# Fitting a helical minibinder to a lytic murein transglycosylase

How does a binder cover a surface where greasy side chains lie beside charged ones? Burying nonpolar groups usually pays, but taking water away from a charge is costly unless a partner replaces it. The site here, on a lytic murein transglycosylase from unclassified Synergistota, mixes both kinds of chemistry along its helices and loops.

Every structure and binding effect described here is inferred by computation, not observed in an experiment.

The target sequence, which may be one domain of the enzyme: METALVQAAAFWKYSIKYSAPIDLVIAVAQTESRFDPGARSPAGAAGVMQVMWRVHSGLLLANGIMDEAQLHDPELGIAAGSLLLSRYLRAEGDVKTALGRYFGGSPTVYWKRVSRNLEWLHRADIVPRLAP

The starting binder, 67 residues long: MTKNEKIVEELKKIAEKQKEEAIKERKEEFGLSDEEVKELREYLESRMAKGFNFLKKMLKKQEEAKQ

Co-folded model of the target and the binder:
Amino acid sequence: METALVQAAAFWKYSIKYSAPIDLVIAVAQTESRFDPGARSPAGAAGVMQVMWRVHSGLLLANGIMDEAQLHDPELGIAAGSLLLSRYLRAEGDVKTALGRYFGGSPTVYWKRVSRNLEWLHRADIVPRLAP
Amino acid sequence: MTKNEKIVEELKKIAEKQKEEAIKERKEEFGLSDEEVKELREYLESRMAKGFNFLKKMLKKQEEAKQ
Repeated sequence: METALVQAAAFWKYSIKYSAPIDLVIAVAQTESRFDPGARSPAGAAGVMQVMWRVHSGLLLANGIMDEAQLHDPELGIAAGSLLLSRYLRAEGDVKTALGRYFGGSPTVYWKRVSRNLEWLHRADIVPRLAP
Repeated sequence: MTKNEKIVEELKKIAEKQKEEAIKERKEEFGLSDEEVKELREYLESRMAKGFNFLKKMLKKQEEAKQ
């Protein structure tokens, strides 16, 4: 199965399972890794959703994600990120603040990056109609 | 049929199966009436329509990056 199909199915599955807004999860994934499951930051953020195993291992273990290497799996990495984002959204009730907790830094800068990708997802197809 | 069109068709099958599984699980968990199941199905179908457009855009962007 193609990696793109695996990721698309995972975004859908875990938006249902964790009640995560699918557009927001996709926008975070694009912002964090541009959908690269091999991505790894110097700080140890891993996979499509750039999840930190060292920070979240207890929650992830409790939810069936059993080691750091699984964060690089296209499906399980999306599951991890969707779970975390859903929990921050529920805890904060405000998307910008929840994203700040997800990022672990300035919510203003991170929100700006994520909202650009959200805007792109919501944009209608460009019609090739030129101004007069 | 293009490669992306095949992927989209497979995604539709997967998403439809996930929808029916979610409906079954919620019906059993909460003892939903036929009317409540109808409402849940309409809600999930609405989410599928919106979510599917986002997923198609994501797939197109990934294919363009390969080029």

The binder meets the target with two helices. Each mutant makes one change to the binder and is compared with the baseline, the best design up to that point.

## 1. Phe52→Ala

With Phe52→Ala, the modelled interface deteriorates sharply. Phe52, on the binder's second helix, makes no steady contact with the target, yet without it the binder has no reliable placement. Contacts cannot explain this, though the ring may support the binder's own fold.

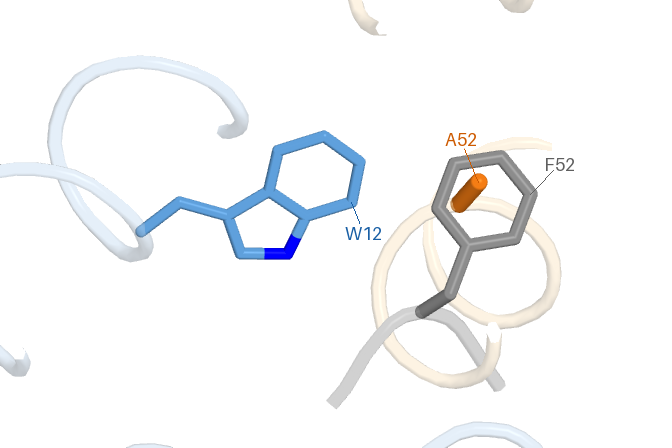
Phe52→Ala and target Trp12, with the old side chain gray, the new one orange and target residues blue, as in all close-ups. Throughout, dashed lines are the polar contacts of just the one model drawn; the description keeps to bonds found in a majority of the models.

## 2. Met48→Lys

Met48→Lys is strongly disfavored by the calculation. The second-helix methionine rests against target Trp12, while the mutant finds no convincing binding position. Lysine is similarly long and flexible, but its charged tip is probably costly to desolvate here.

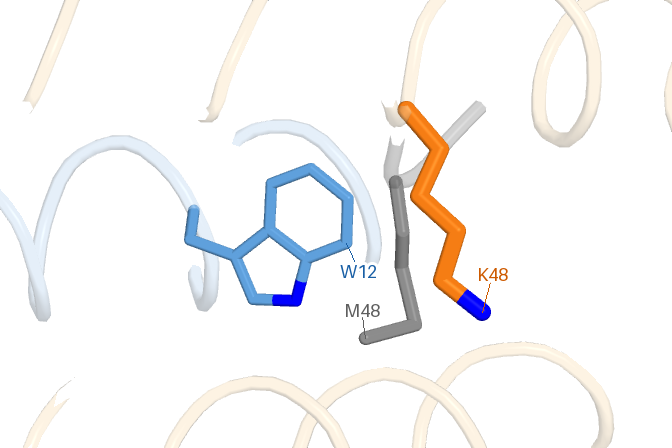
Met48→Lys with target Trp12.

## 3. Glu10→Tyr

The Glu10→Tyr mutant is predicted to bind much worse. Glu10, on the first helix, leans on target Leu5. A ring might seem a better neighbor for leucine, but the complex becomes uncertain, leaving no dependable contacts to show why.

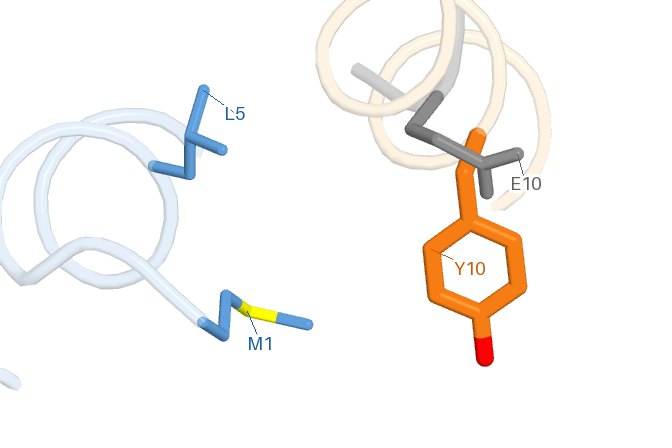
Glu10→Tyr with target Met1 and Leu5.

## 4. Leu44→Gln

The calculation heavily disfavors Leu44→Gln. This second-helix leucine has no persistent target contact in the baseline, but with glutamine the binder cannot be placed with confidence. A polar amide may disturb nonpolar packing between the binder's helices.

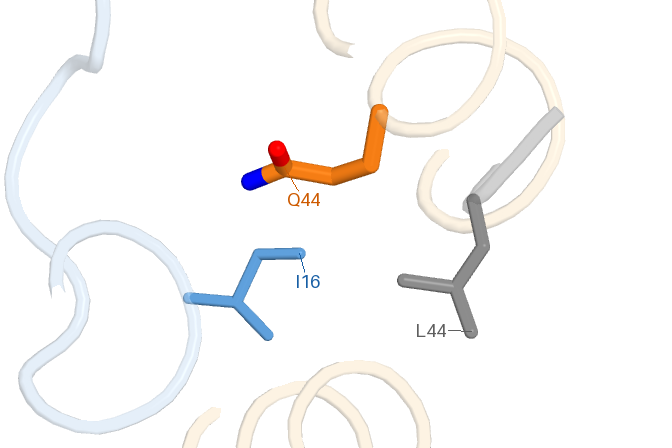
Leu44→Gln with target Ile16.

## 5. Lys61→Ile

Lys61→Ile improves the modelled interface greatly. The lysine, late in the second helix, lies against target Trp120, whereas isoleucine meets target Gln30. Elsewhere, binder Ile14 leaves target Ala9, binder Leu55 leaves target Phe11, and binder Lys57 loses its hydrogen bond to the backbone of target Trp120.

A compact, uncharged side chain may be easier to bury here, enough to outweigh those losses. This mutant becomes the baseline.

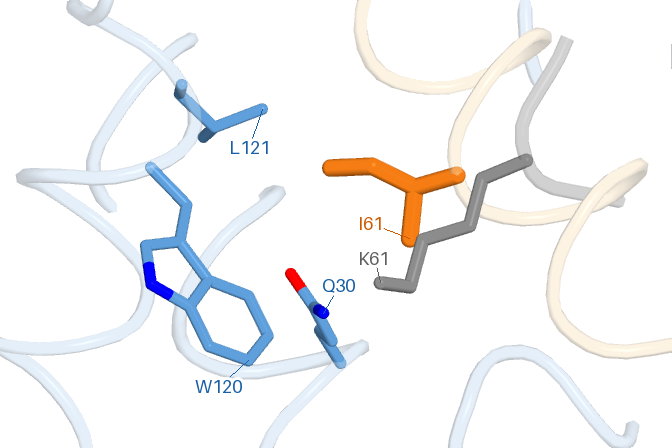
Lys61→Ile with target Gln30, Trp120 and Leu121.

## 6. Phe54→Trp

Predicted binding is worse with Phe54→Trp. Both rings sit against target Asp23, Leu121 and His122, and tryptophan adds contact with target Ile22 and a hydrogen bond to target Asp125. Binder Ile14 and Leu55 gain contacts too. These additions do not account for the decline, although the larger ring may fit awkwardly.

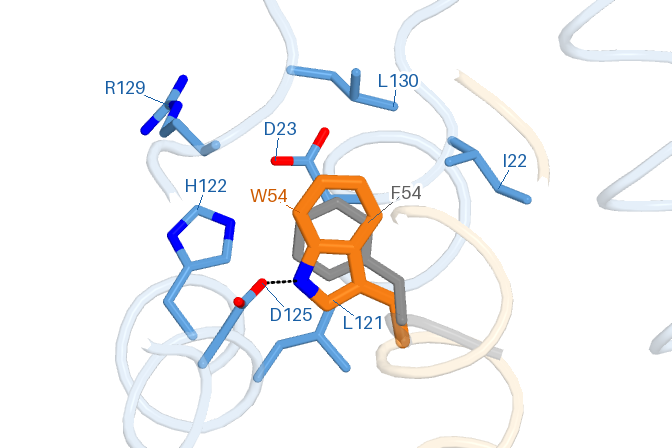
Phe54→Trp with target residues including Ile22, Asp23, Leu121, His122 and Asp125.

## 7. Met58→Glu

Met58→Glu is predicted to weaken binding severely. The second-helix methionine occupies a nonpolar patch formed by target Ala8, Phe11, Ile26 and Phe35, and the mutant has no trustworthy bound arrangement. The likely cause is a carboxylate placed among groups that cannot replace its water.

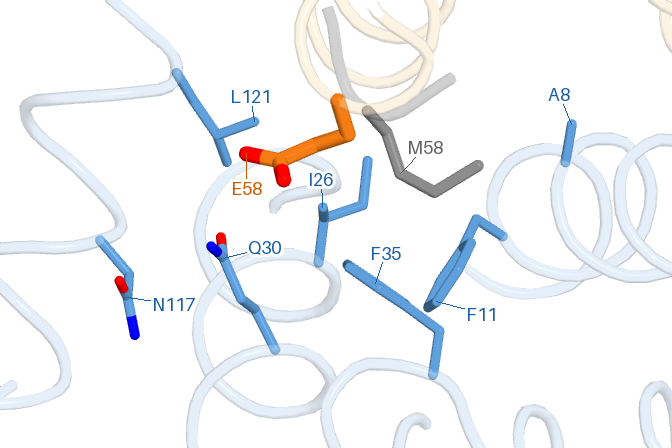
Met58→Glu, laid onto the earlier design's pose, with target residues including Ala8, Phe11, Ile26 and Phe35.

## 8. Arg47→Lys

Arg47→Lys is disfavored by the calculation. From the second helix, arginine lies against target Trp12 and hydrogen-bonds to the backbone at target Ser15 and Ala20. Lysine only grazes Trp12, although binder Ala15 gains a backbone hydrogen bond to that tryptophan. The charge is unchanged, so arginine's reach and broad hydrogen-bonding head probably make the difference.

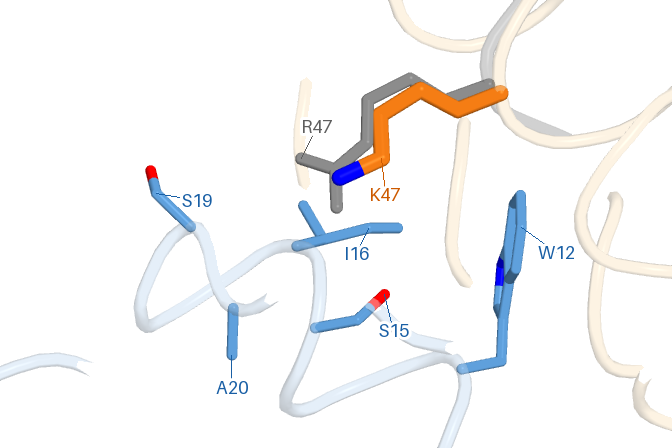
Arg47→Lys with target Trp12, Ser15, Ile16, Ser19 and Ala20.

## 9. Leu11→Tyr

The Leu11→Tyr mutant is predicted to bind better. Tyrosine covers the same target residues as the first-helix leucine, Leu5, Ala8 and Ala9, but the binder shifts. Its Lys19 and Leu44 now touch target Trp12, and its Ala15 makes a backbone hydrogen bond to that residue. Meanwhile, binder Gln18 loses a hydrogen bond to the backbone of target Ala9, and binder Phe54 leaves target Asp23 and Leu121.

The small alanines plausibly leave room for a broad ring, and the gain may come partly from closer wrapping of Trp12. Tyr11 joins Ile61 in the baseline.

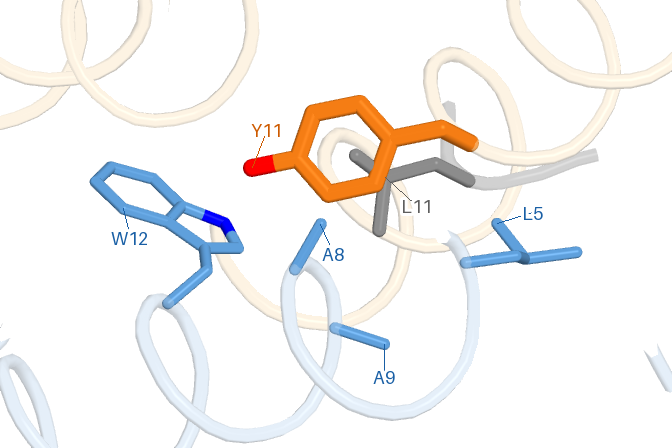
Leu11→Tyr with target Leu5, Ala8, Ala9 and Trp12.

## 10. Leu55→Met

After Leu55→Met, the modelled interface deteriorates badly. The second-helix leucine now sits on target Ala4 and Ala8. Methionine keeps both and reaches target Leu5, while binder Lys50 loses its hydrogen bond to target His122. Such modest differences hardly explain the drop, but leucine's branched shape may fit better than a flexible chain.

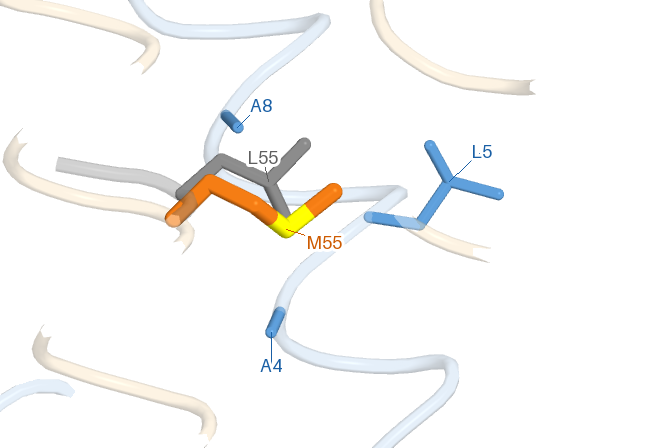
Leu55→Met with target Ala4, Leu5 and Ala8.

## 11. Leu44→Phe

Leu44→Phe is predicted to bind worse. In the shifted baseline, leucine bridges target Trp12 and Ile16, whereas phenylalanine touches only Trp12. Binder Ala22 picks up target Ile16 and binder Arg47 reaches target Ile22, but the bond from binder Lys50 to target His122 disappears. The ring preserves the nonpolar character, so its shape is the likelier problem.

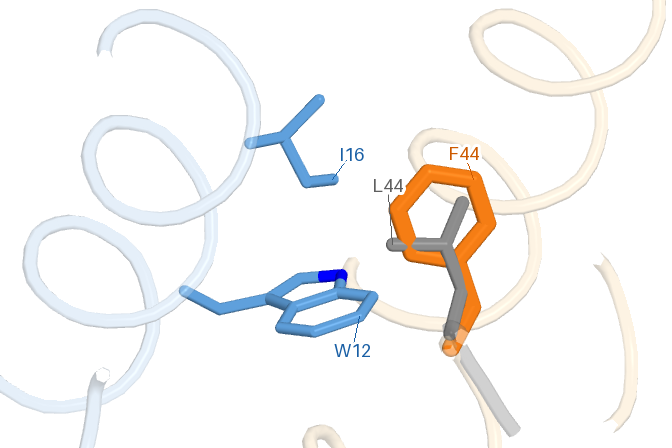
Leu44→Phe with target Trp12 and Ile16.

## 12. Tyr11→His

Tyr11→His fares far worse in the calculation. Tyrosine spreads over target Leu5, Ala8 and Ala9, but histidine yields no well-defined complex. Since leucine also holds this patch, nonpolar surface seems to matter more than aromaticity, and the small, polar imidazole offers little of it.

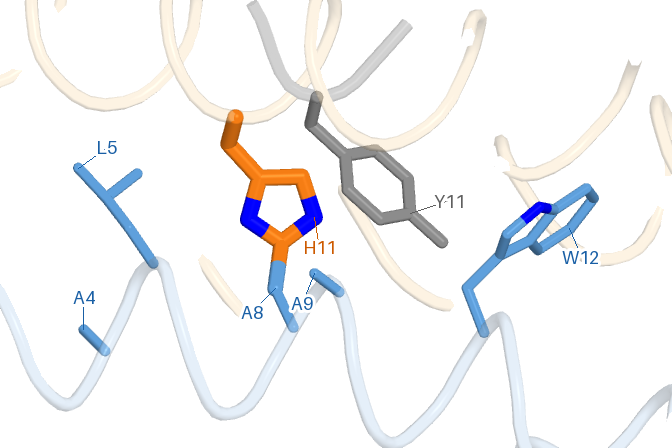
Tyr11→His with target Ala4, Leu5, Ala8, Ala9 and Trp12.

## 13. Met58→Leu

The modelled interface deteriorates with Met58→Leu. Methionine's partner is now target Phe35. Leucine keeps it and adds target Ala4, which binder Leu59 also gains, but binder Phe54 loses target Gln7. The milder penalty than with glutamate suggests that staying nonpolar matters most, with methionine's unbranched chain perhaps accommodating its neighbors better.

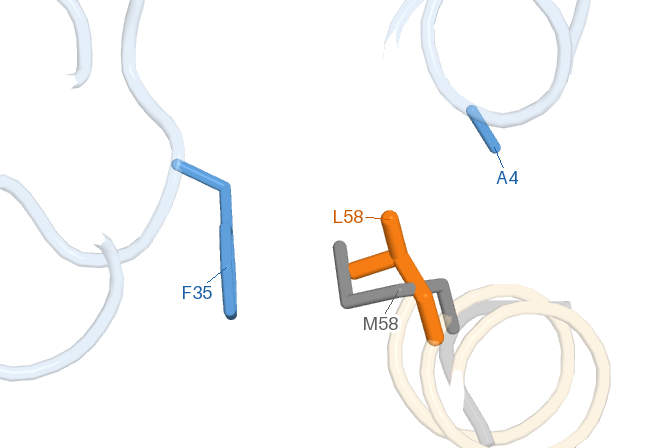
Met58→Leu with target Ala4 and Phe35.

## 14. Lys19→Arg

Swapping Lys19→Arg makes predicted binding much worse. Both side chains extend from the first helix to touch target Trp12, and both are positive. The contacts offer no explanation, a reminder that a conservative substitution can still carry a large computed cost.

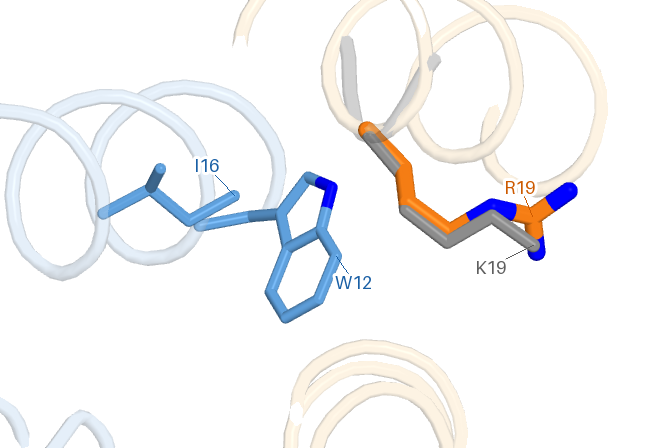
Lys19→Arg with target Trp12 and Ile16.

## 15. Met48→Asp

The calculation strongly disfavors Met48→Asp. Methionine lies against target Trp12, which the short aspartate scarcely reaches. Binder Ala15 and Leu44 also lose their hold on that tryptophan, including Ala15's backbone hydrogen bond, though binder Arg47 gains a bond to target Ser15. With both charges disfavored here, the position appears to need nonpolar cover.

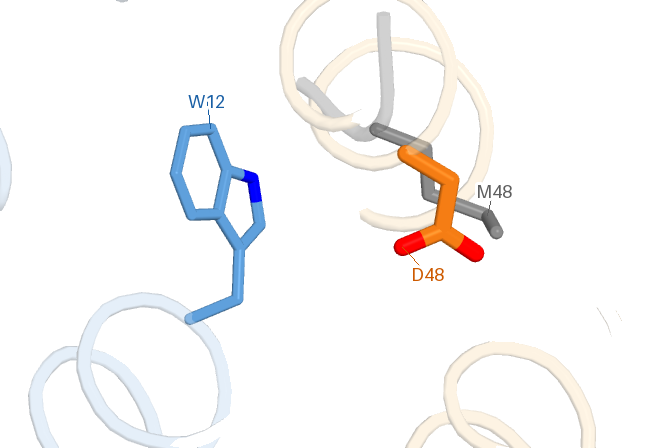
Met48→Asp with target Trp12, the old binder laid onto the new pose.

## 16. Leu44→Gly

Leu44→Gly brings a steep decline in predicted binding. Leucine's contacts with target Trp12 and Ile16 give way to an uncertain complex. Glycine removes the side chain and tends to loosen helices. Taken with glutamine and phenylalanine, this suggests that the position needs a nonpolar group of about leucine's size.

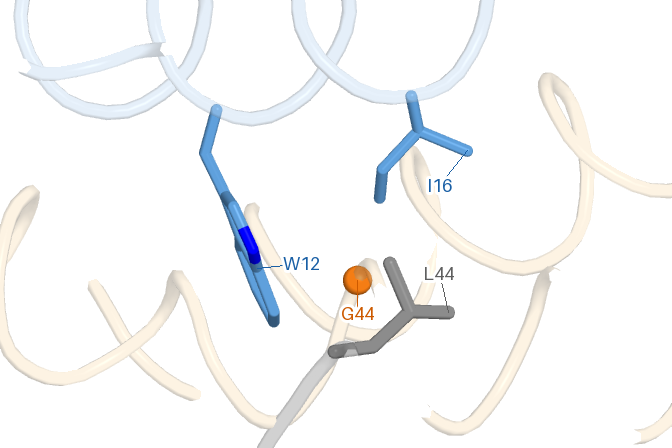
Leu44→Gly with target Trp12 and Ile16.

## 17. Tyr11→Arg

With Tyr11→Arg, the binder is predicted to bind far worse. No credible placement remains once the ring over target Leu5, Ala8 and Ala9 is gone. Arginine has bulk, but those side chains offer its charge no partner, consistent with the preference for nonpolar surface suggested by histidine.

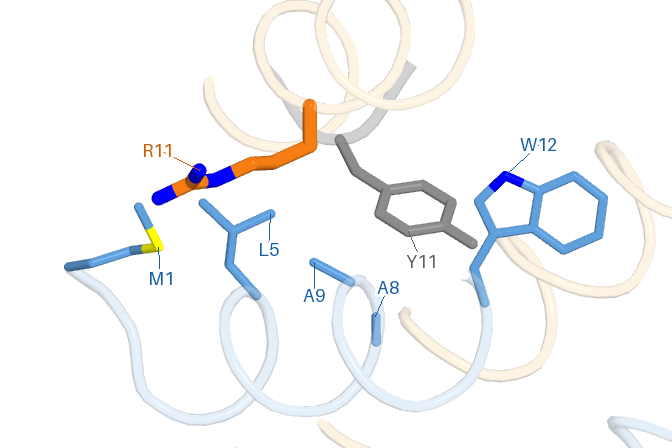
Tyr11→Arg, laid onto the earlier design's pose, with target Met1, Leu5, Ala8, Ala9 and Trp12.

## 18. Lys50→Leu

Lys50→Leu is favored by the calculation. The second-helix lysine touches target Ile22 and Asp23, forms a salt bridge with that aspartate and hydrogen-bonds to target His122. Leucine keeps only the packing, while binder Arg26 gains a hydrogen bond to target Ser19. Lysine's polar bonds may not repay its desolvation, and leucine is a natural neighbor for isoleucine. The change is carried into the baseline.

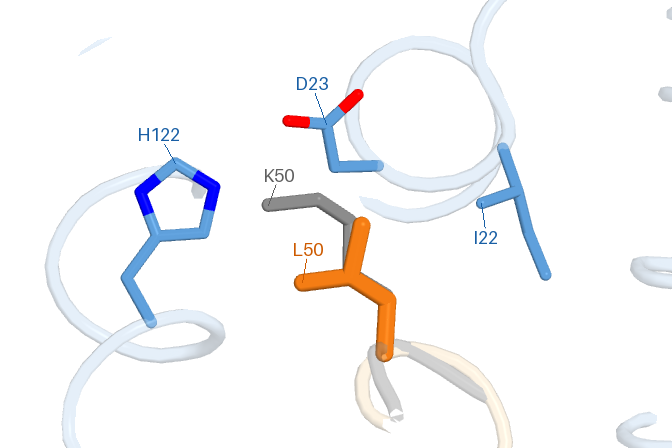
Lys50→Leu with target Ile22, Asp23 and His122.

## 19. Lys3→Tyr

Lys3→Tyr leaves the modelled interface essentially unchanged. In this baseline the lysine, near the start of the first helix, has no lasting target contact, while tyrosine hydrogen-bonds to target Glu2. An exposed bond competes with water and probably adds little, so Lys3 stays.

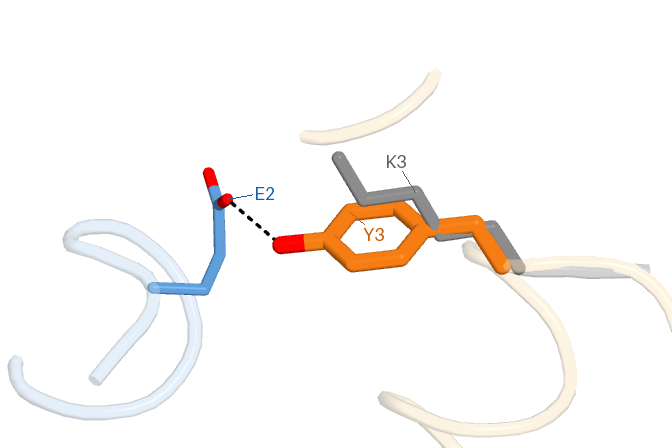
Lys3→Tyr with target Glu2.

## What this target wants

The best design is mutant 18, combining Lys61→Ile, Leu11→Tyr and Lys50→Leu. It is predicted to bind far better than the starting binder, with a confidently modelled interface.

Its sequence: MTKNEKIVEEYKKIAEKQKEEAIKERKEEFGLSDEEVKELREYLESRMALGFNFLKKMLKIQEEAKQ

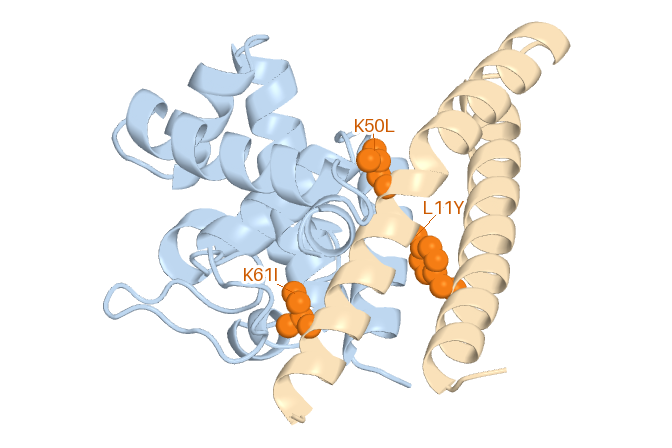
The final complex, with the target pale blue, the binder pale orange and side chains that differ from the start as orange spheres.

The predictions favor close cover of target Trp12, supplied by binder Ala15, Gln18, Lys19, Leu44 and Met48. Position 44 does best with leucine, position 48 with uncharged methionine, and position 19 with lysine rather than arginine. On the target's nearby Leu5 and alanines, they favor broad nonpolar surface at binder position 11, with tyrosine the best tested, and leucine at 55.

Binder Phe54 ends up against target Gln7, Ala8, Phe11, Ile26 and Phe35, with binder Met58 also on Phe35. The calculation prefers aliphatic side chains to lysine at binder positions 50 and 61, although Ile61 has no steady target contact in the final model. Polar support comes from binder Arg47, now paired with target Asp23, and from binder Arg26, Asn53 and Lys57, which hydrogen-bond to the target's backbone.

The predictions argue against charge at binder positions 11, 48 and 58, larger rings at 44 and 54, tyrosine at 10, and trimming Phe52 merely because it has no steady target contact. Above all, they favor well-fitted nonpolar side chains over extra contacts for their own sake.